# An antibody Fv against the sheet and helix of a redoxin domain

This site posed a mixed chemical problem. Hydrophobic side chains on the target's β-strands lay beside a loop and a helix rich in charged residues, so a binder had to cover the former without burying the latter unpaired. The target was a redoxin domain-containing protein from an Armatimonadota bacterium, possibly just one domain of it. All structures and binding effects here were model predictions, presumably sensible guesses, and none was measured.

Target: MLAFVNTEVPKAASLVAKIDALVKQYPKLRAFVVFQSGDDQKEAIQRLATKGKLQVPLVIPKELQKTVDLFKLNPKARNTFLVYTGKKVHFNAVDVTPQNFSKVAAAARAVANTD

Starting Fv: VH: QVQLVQSGAEVKKPGSSVKVSCKASGGTFDLQAVSWVRQAPGQGLEWMGWIIPFFGTANYAQKFQGRVIITADESSNTAYMELNSLKSEDTAVYYCAKGFGRNTDQFEIFPNNNLDIWGQGTMVTVSS VL: DIVLTQTPLSLPVSLGDQASISCRSSQSLVYSNGYTYLHWYLQKPGQSPKLLIYKVSNRASGVPDRFSGSGSGTDFTLKISRVEAEDLGVYFCSQDYYALRITFGAGTKLELK

Computed backbone of the complex, before any changes:
């Protein structure tokens, strides 16, 4: 699962905590939280990881615009979730909230169980 | 710091295949691309293709399409390049290479970046 | 494919000389973000290539400031202000404008006269 986050880092804290809980529950689930930001958010990301004792990897694109183009991300979306196996995307969603996270969780559970 | 350690030199007959390994040591590949580049004796660098081990998706240079298979095993932190139907002109040093990795709390991801970290190279000799 | 043409293919020098190596791209390497995706590598005899300069003019870690890169669009230059013995080897320009493809120039051998 890839979660692309296009909001300020502190505003994503609740959502990232839900992603982390999902990774802890399903050890076979491979996930990354990709912040659509430059190095100016690095300290905020580090504080988020430390404060939440997060296990999910938090990453910044080496080439932000190339990453956006490669994954065809909508630059206006607050976030983008891609749940996949191999080369096939099984589920995608944008503008996911903590309140509607269950759809992402269900898709992630399904792919974690197929190995 | 991540280091790339490649398998040893090989001598092959024409028409056979070779599979070169590239193991990440001191870290993981994560979302970074691993490229394969070869250099025939006295020649320049030739990019063969790349893989993102997390996805298992490989992309090949047109010249090698159909002859090269690039794979990865995340559980062993190892990428592989297999070249089939070997010819004498495939005699070369084969390198794996990737972008510089950060510590485990911050990983830079693709797209393919500058090749900062290179394996030591694997000499493949194809002789009849 | 984006073709990179290096000149000269061989550059004989004396130690202390200034050296200049050219790389020409078959198309502009300026991406939509304003960055230019042209890089330089040095391969010393018997060694793996090493990144020297990235995105035209940025020196990689540990690269002396006697190395400088310049250029725009399709025409690029690597300069060495004062050649030292450790600078001898083959210099390659490289591009990764498209995320899925890398190409190299043919190389320029910097060697003693």
């Amino acid at each position: 699962m890839l979660a692309f986050v296009n909001t300020e880092v502190p505003k994503a804290a609740s959502l990232v905590a839900k992603i982390d809980a999902l990774v802890k529950q399903y050890p076979k689930l491979r996930a990354f939280v990709v912040f659509q930001s430059g190095d100016d958010q690095k300290e905020a990301i580090q504080r988020l990881a430390t404060k939440g004792k997060l296990q999910v990897p938090l990453v910044i694109p080496k080439e932000l615009q190339k990453t956006v183009d490669l994954f065809k991300l909508n630059p206006k979306a607050r976030n983008t979730f891609l749940v996949y196996t191999g080369k096939k995307v099984h589920f995608n969603a944008v503008d996911v909230t903590p309140q509607n996270f269950s759809k992402v969780a269900a898709a992630a559970r399904a792919v974690a169980n197929t190995d | 710091q991540v280091q790339l350690v490649q398998s040893g030199a090989e001598v092959k007959k024409p028409g056979s295949s070779v599979k070169v390994s590239c193991k990440a040591s001191g870290g993981t590949f994560d979302l970074q691309a691993v490229s394969w580049v070869r250099q025939a004796p006295g020649q320049g660098l030739e990019w063969m293709g790349w893989i993102i081990p997390f996805f298992g998706t490989a992309n090949y240079a047109q010249k090698f399409q159909g002859r090269v298979i690039i794979t990865a095993d995340e559980s062993s932190n190892t990428a592989y390049m297999e070249l089939n139907s070997l010819k004498s002109e495939d005699t070369a040093v084969y390198y794996c290479a990737k972008g510089f990795g950060r510590n485990t709390d911050q990983f830079e991801i693709f797209p393919n970046n500058n090749l900062d970290i290179w394996g030591q190279g694997t000499m493949v000799t194809v002789s009849s | 494919d984006i073709v990179l043409t290096q000149t000269p293919l061989s550059l004989p020098v004396s130690l202390g000389d200034q050296a200049s190596i050219s790389c020409r791209s078959s198309q502009s390497l300026v991406y939509s973000n304003g960055y230019t995706y042209l890089h330089w590598y040095l391969q010393k005899p018997g060694q793996s290539p090493k990144l020297l300069i990235y995105k035209v003019s940025n020196r990689a870690s540990g690269v002396p400031d006697r190395f400088s890169g310049s250029g725009s669009g399709t025409d690029f230059t690597l300069k060495i202000s004062r050649v030292e013995a450790e600078d001898l080897g083959v210099y390659f320009c490289s591009q990764d404008y498209y995320a899925l493809r890398i190409t190299f120039g043919a190389g320029t051998k910097l060697e003693l006269k």

Numbering is sequential along each chain. Binder residues are marked VH or VL, and unmarked residues belong to the target. Each mutant was built on, and compared with, the best design so far, called the incumbent.

## CDR-H3 and the sheet

At the start, VH L31, VH F54 and VH F55 covered a patch formed by L2, R30, F32 and Y84. CDR-H3 ran along V59 to K62 and reached L70 and F71, while VL met Q65 and the charges of E63, K66 and D69.

The first mutant, VH G99K/D105P, scored below the starting design. The model could not place it reliably. VH G99 had made no lasting contact and VH D105 had only grazed Q46 and L58, so lost contacts explained little. Removing a glycine and adding a proline may have restricted the shape of CDR-H3.

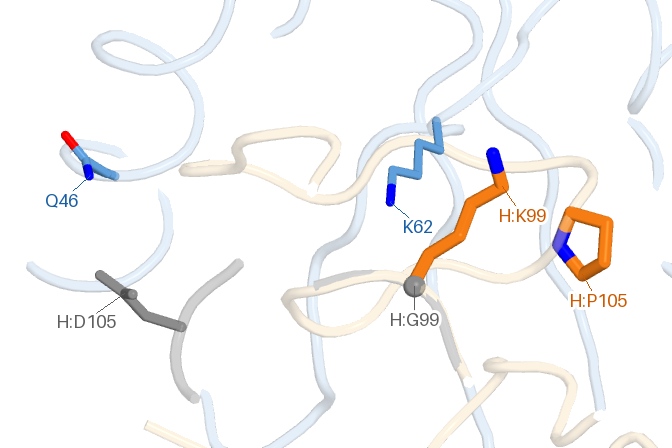
VH G99K/D105P overlaid on the earlier pose near Q46 and K62, with old side chains gray, new ones orange and target residues blue. These views use one predicted model apiece and draw its polar contacts as dashes; the text follows the consensus of the predictions, so the two can differ.

For VH F54L/VH G99Y/VL Y31R, the predicted effect was strongly negative. No dependable pose emerged. VH F54 had packed against R30, F32 and Y84, and VL Y31 had lain against K66 while hydrogen bonding to D69. Leucine offered less flat surface and arginine brought positive charge toward K66, although the second replacement of VH G99 could also have contributed.

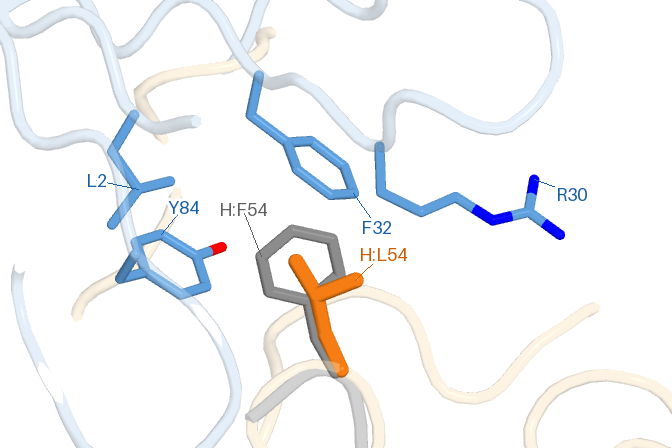
VH F54L overlaid on the earlier pose, beside L2, R30, F32 and Y84.

VH Q106K/VH E108I/VL A99P scored above the starting design and became the incumbent. The pose shifted. VH E108 had rested against K62, whereas VH I108 packed on F32, P57 and V59 and paired its backbone with L58 and I60. A hydrophobic, β-branched residue plausibly suited this strand-like arrangement, though the edit was not tested alone. VH K106 and VL P99 only brushed L58 and K66, respectively. Elsewhere, VH F54 gained L2, VH F107 gained L58 and the VH G56 backbone bonded to K87, while VH I109 left V34.

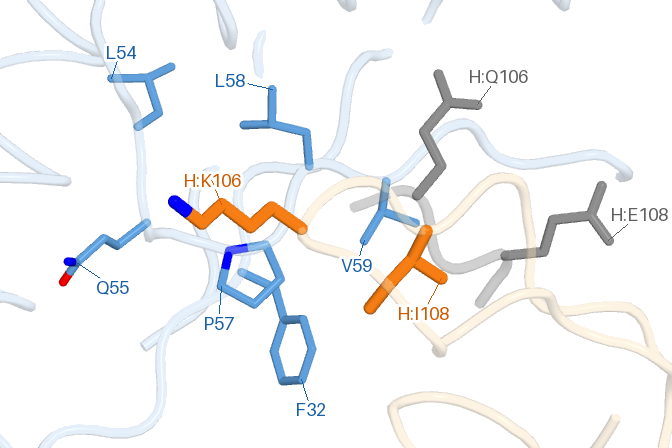
VH Q106K/E108I near F32, P57, L58 and V59, with the old binder overlaid on the new pose.

VH L31D/VH F110E/VL Y97W fell far below the incumbent. Its placement was uncertain. VH L31 had covered L2, F32 and V59, and VH F110 had sat on P61 in the shifted pose. Carboxylates are costly to strip of water, and these nonpolar partners offered nothing in return. VL Y97 had made only glancing contact with K66.

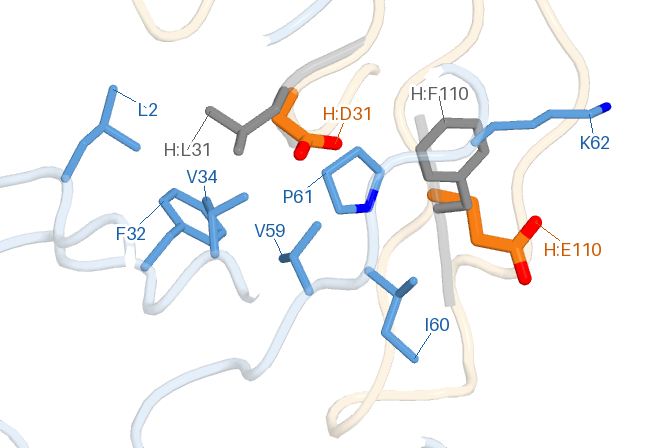
VH L31D/F110E with L2, F32, V59 and P61.

The predicted effect of VH K106G/VH I108E/VL Y37D was negative. No convincing complex formed. Restoring glutamate at VH 108 removed the isoleucine from F32, P57 and V59, while VL Y37D replaced a hydrogen-bond partner of E63 with a like charge. Either could have outweighed the loss of the faint contact between VH K106 and L58.

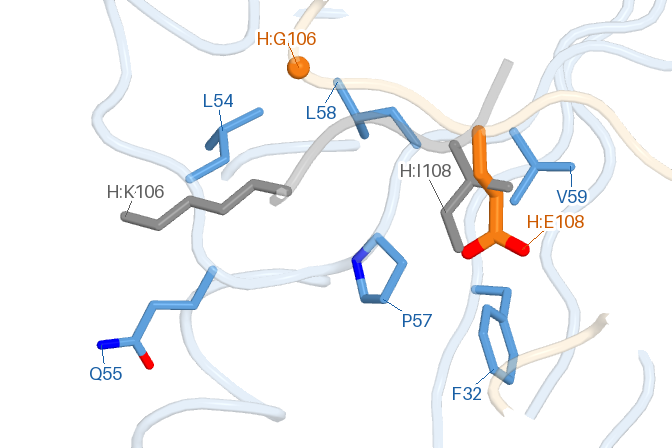
VH K106G/I108E near F32, P57, L58 and V59.

VH F107G/VH F110D/VL Y31P also scored below the incumbent, by a wide margin. The model settled on no clear arrangement. VH F107 had nestled among K42, I45, Q46, L58 and I60, a space glycine could not fill. The other edits removed the ring on P61 and the tyrosine serving Q65, K66 and D69, so the cause could not be narrowed down.

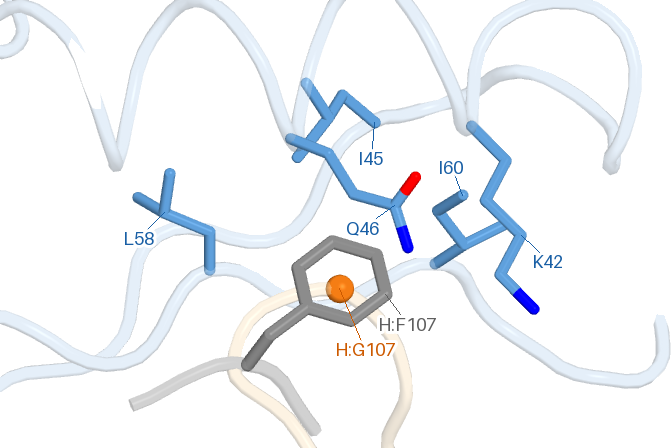
VH F107G among K42, I45, Q46, L58 and I60.

## CDR-L1 and the charged edge

VL Y37N/Y97D had a large negative predicted effect. Its binding mode was unresolved. VL Y37 had packed on E63 and K66 and hydrogen bonded to E63, while VL Y97 was marginal. Asparagine avoided the charge of the earlier aspartate at VL 37, but both were short, suggesting that tyrosine's reach and ring mattered.

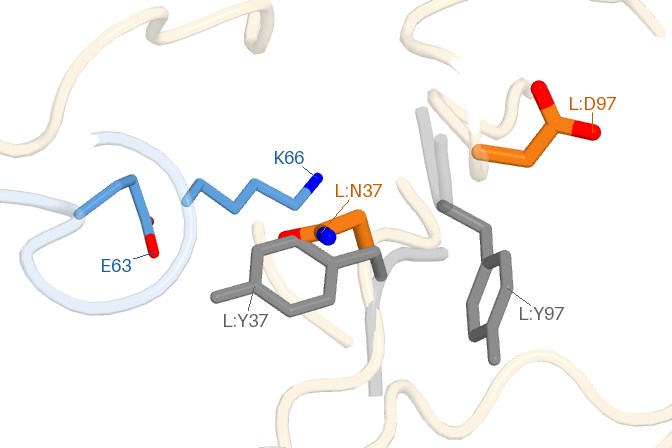
VL Y37N/Y97D overlaid on the earlier pose, next to E63 and K66.

VH T57S/VL N33D landed far below the incumbent. Despite the small chemical changes, no trustworthy pose remained. VH T57 had skimmed K87, and VL N33 had packed on Q65. A new negative charge near E63 may have been unfavorable, but the contacts did not explain so large a drop.

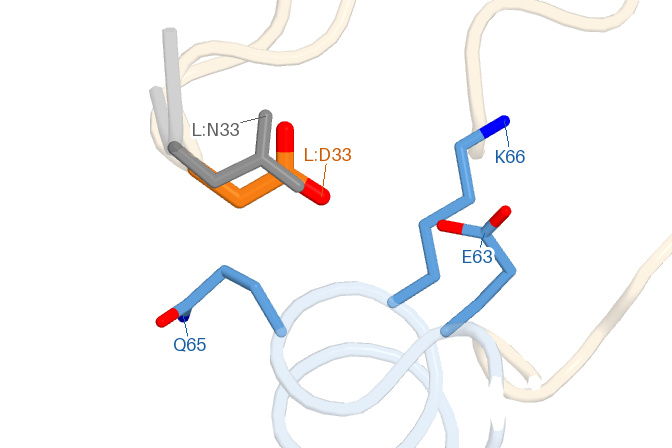
VL N33D overlaid on the earlier pose, near E63, Q65 and K66.

## CDR-H1, CDR-H2 and their footprint

The predicted effect of VH D30N/F55L was positive, and both edits were carried forward. VH L55 kept the phenylalanine's packing on F71 and Y84 but gave up L2. VH N30 lightly touched R30 as well as F32, which the aspartate had already brushed, and the bond from VH G56 to K87 disappeared. The contacts offered no clear reason for the gain, though they showed that VH 55 did not need a ring.

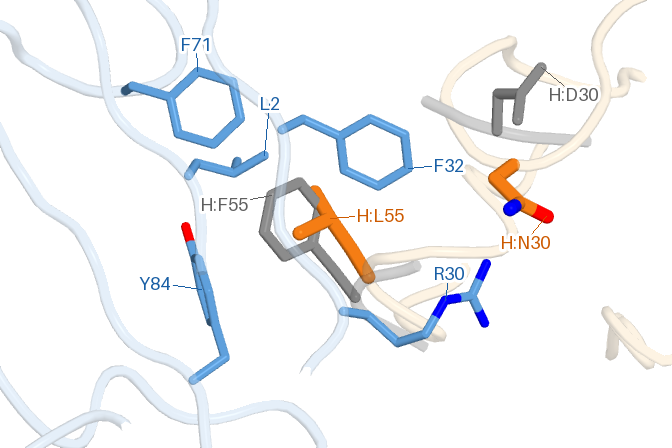
VH D30N/F55L with L2, R30, F32, F71 and Y84.

VH L31S/VL N33G/VL D96N scored far below the new incumbent. It could not be positioned with confidence. The smaller residues removed side chains that had packed on F32 and Q65. VL D96 had held K66 through a backbone hydrogen bond and a salt bridge, and neutral asparagine could not supply the latter. The losses may have added up.

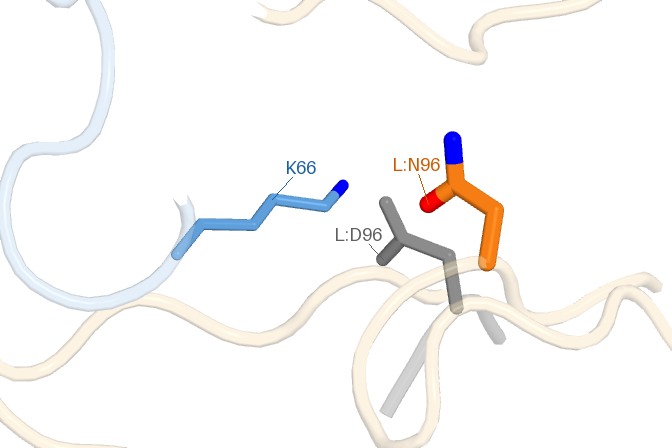
VL D96N beside K66.

## The loops around K62 and K66

VH N103D/VL V30L scored about level with the incumbent and was not kept. Neither position held a steady contact before or after. VH I109 gained backbone hydrogen bonds to I60 and K62, with no evident benefit.

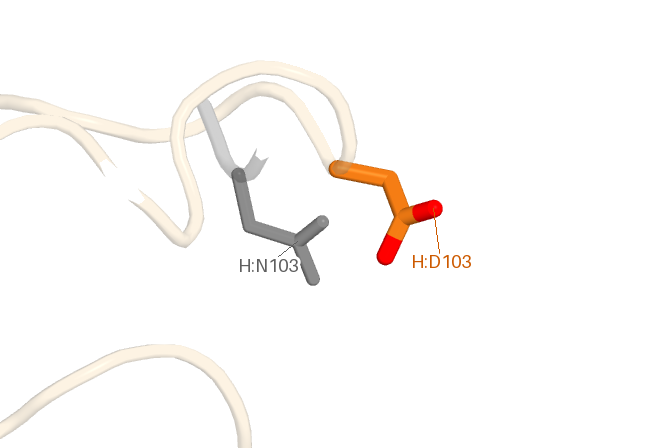
VH N103D with the old binder overlaid on the new pose and no target residue close enough to draw.

VH N103D/VH P111S/VL L100T scored above the incumbent and replaced it. VH D103 again stayed clear of the target, which pointed toward the other edits. VH P111 had packed on E63 and K66, whereas VH S111 lay against K62, and VL T100 kept only a trace of the leucine's contact with L70. VH D116 gained a salt bridge to K62 and VH K106 reached A49, while VL D96 lost its salt bridge to K66.

Releasing the proline may have let CDR-H3 settle differently. In this design, VH F110 paired its backbone with I60 and K62 and packed on T67, L70 and F71.

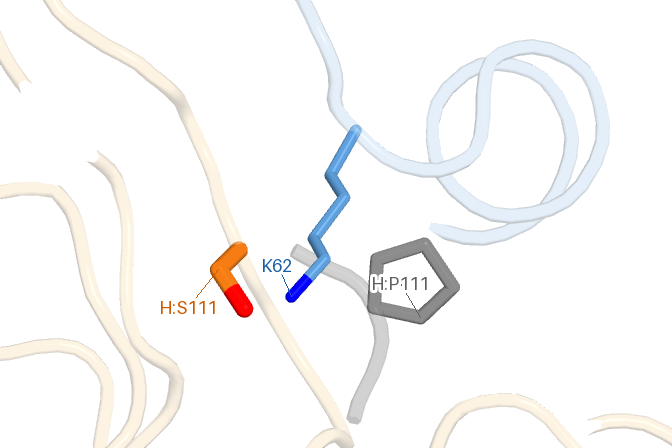
VH P111S beside K62, with the old binder overlaid on the new pose.

The predicted effect of VL S32Q/Y97T was neutral, and the incumbent stayed. VL Q32 turned the serine's faint contacts into packing on Q65 and a hydrogen bond to D69. VL T97, however, lacked the backbone hydrogen bond that the tyrosine by then made to K66. The VL D96 salt bridge returned and VH K106 left A49, so gains and losses may have cancelled.

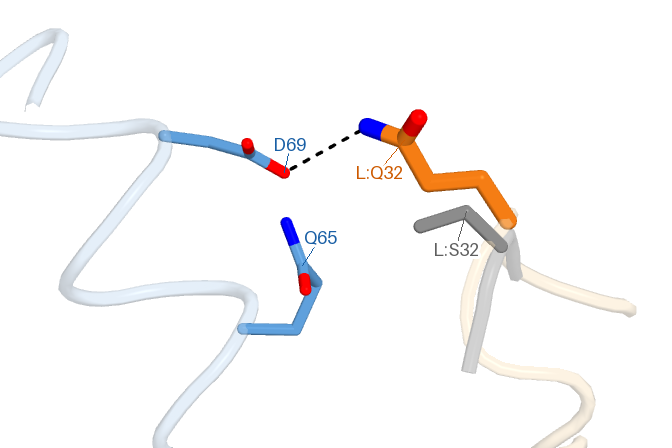
VL S32Q with Q65 and D69.

## The patch at F32 and V59

VH L31R/F110L/D116E scored below the incumbent. VH R31 retained F32 but lost V59. VH L110 packed on V59 and P61 instead of T67, L70 and F71, and kept its backbone bond to I60 but not to K62. VH E116 lost the salt bridge to K62 despite carrying the same charge, suggesting that geometry mattered too. VH W50 also left L70, VH F54 left R30, and VH R102 came close to the similarly charged K42.

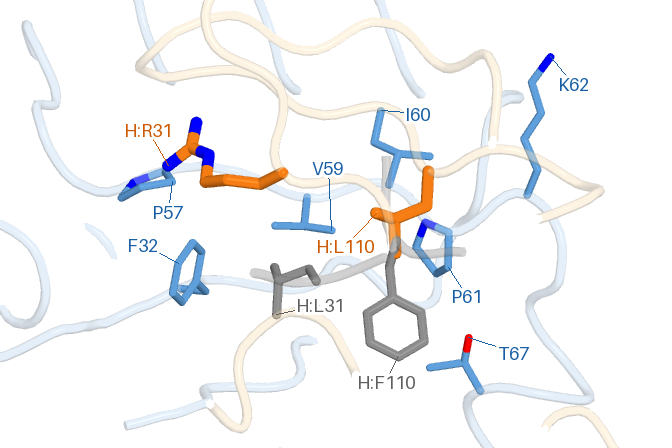
VH L31R/F110L near F32, V59, I60, P61, K62 and T67.

With VH L31I/VH I109M/VL N33H, the predicted effect was sharply negative. All the edited positions kept their partners: VH I31 on F32 and V59, VH M109 on K62, and VL H33 on Q65, with an added hydrogen bond. Yet VH F110 moved off T67 and L70 toward V59, and the VH D116 salt bridge broke. These indirect losses were a possible cause, though they could not be traced to one edit.

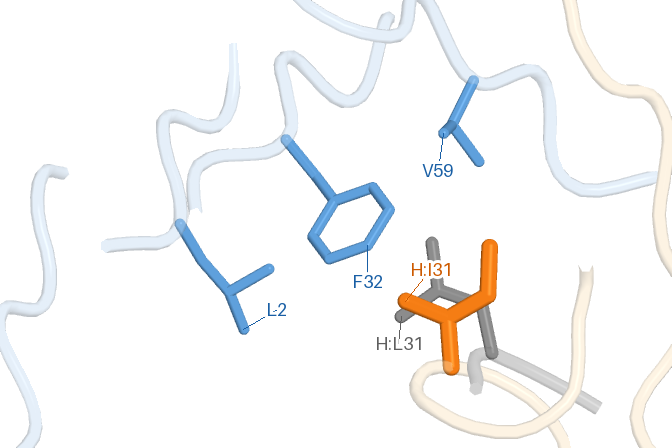
VH L31I against L2, F32 and V59.

VH L31W/VL Y97Q came in below the incumbent. Tryptophan added L2 and V34 to the leucine's F32 and V59, but VH F54 lost R30 and F32, and VH L55 lost Y84. The larger ring may have crowded out CDR-H2. VL Q97 also gave up the backbone bond to K66, although the VL D96 salt bridge re-formed.

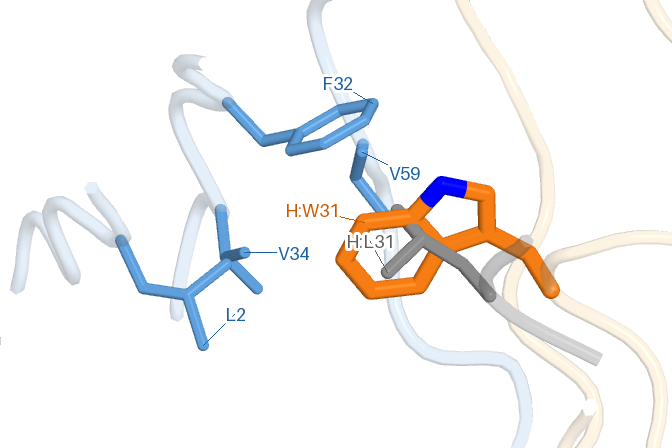
VH L31W against L2, F32, V34 and V59.

## The helix at T67 and L70

VH G101S/N112Q had a positive predicted effect and became the incumbent. VH N112 had packed only on L70. The longer VH Q112 kept that contact, packed on K66 and hydrogen bonded to T67 and the K66 backbone. VH 101 made no steady contact in either form, so the glutamine's reach was the likelier explanation, although an effect of serine on loop shape remained possible. VH I108 gained packing on F32 and VL D96 recovered its salt bridge, while VH K106 left A49.

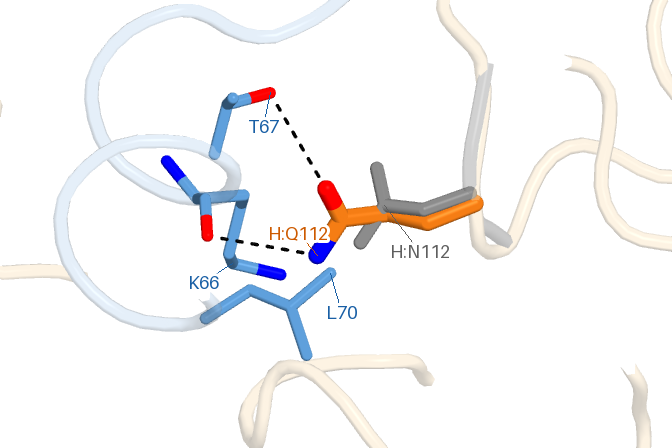
VH N112Q with K66, T67 and L70.

## The whole interface

That mutant was the best design overall, scoring far above the start with a confidently modelled interface. It carried VH D30N/F55L/G101S/N103D/Q106K/E108I/P111S/N112Q and VL A99P/L100T.

Final Fv: VH: QVQLVQSGAEVKKPGSSVKVSCKASGGTFNLQAVSWVRQAPGQGLEWMGWIIPFLGTANYAQKFQGRVIITADESSNTAYMELNSLKSEDTAVYYCAKGFSRDTDKFIIFSQNNLDIWGQGTMVTVSS VL: DIVLTQTPLSLPVSLGDQASISCRSSQSLVYSNGYTYLHWYLQKPGQSPKLLIYKVSNRASGVPDRFSGSGSGTDFTLKISRVEAEDLGVYFCSQDYYPTRITFGAGTKLELK

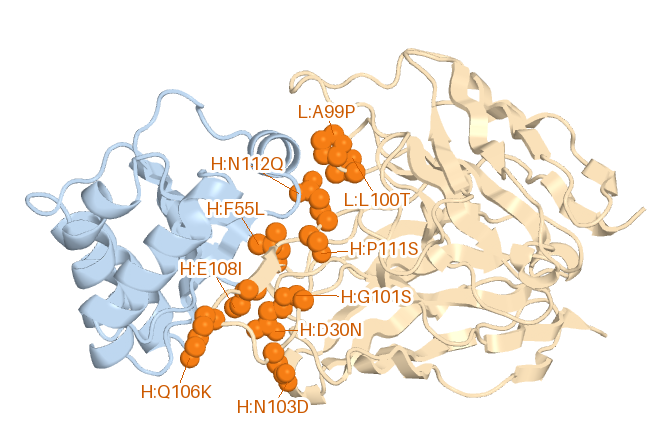
The final complex, with the target pale blue, the binder pale orange and side chains that differ from the start as orange spheres.

The predictions favored a CDR-H3 that paired its backbone with L58, I60 and K62 and presented hydrophobic side chains. VH F107 lay against K42, Q46 and I60, VH I108 against F32, and VH F110 against T67, L70 and F71. Alongside them, the preferred residues were leucine at VH 31 for F32 and V59, a ring at VH 54 for L2, R30 and F32, and leucine at VH 55 for F71 and Y84. VH W50 covered L70.

At the polar edge, the predictions favored glutamine at VH 112, tyrosines at VL 31 and VL 37, and asparagine at VL 33. Opposite charges completed the interface: VH D116 with K62, VL D96 with K66, VL K55 with E63, and framework VH E74 with R30.

Since edits always came in groups, the warnings for single positions were inferences. The predictions disfavored charge on the hydrophobic face, shorter replacements for the CDR-L1 tyrosines, and substitutions at VH G99, VH L31, VH F110 or VL N33. They also argued against adding local contacts at the expense of the hold that neighboring residues had on the sheet and helix.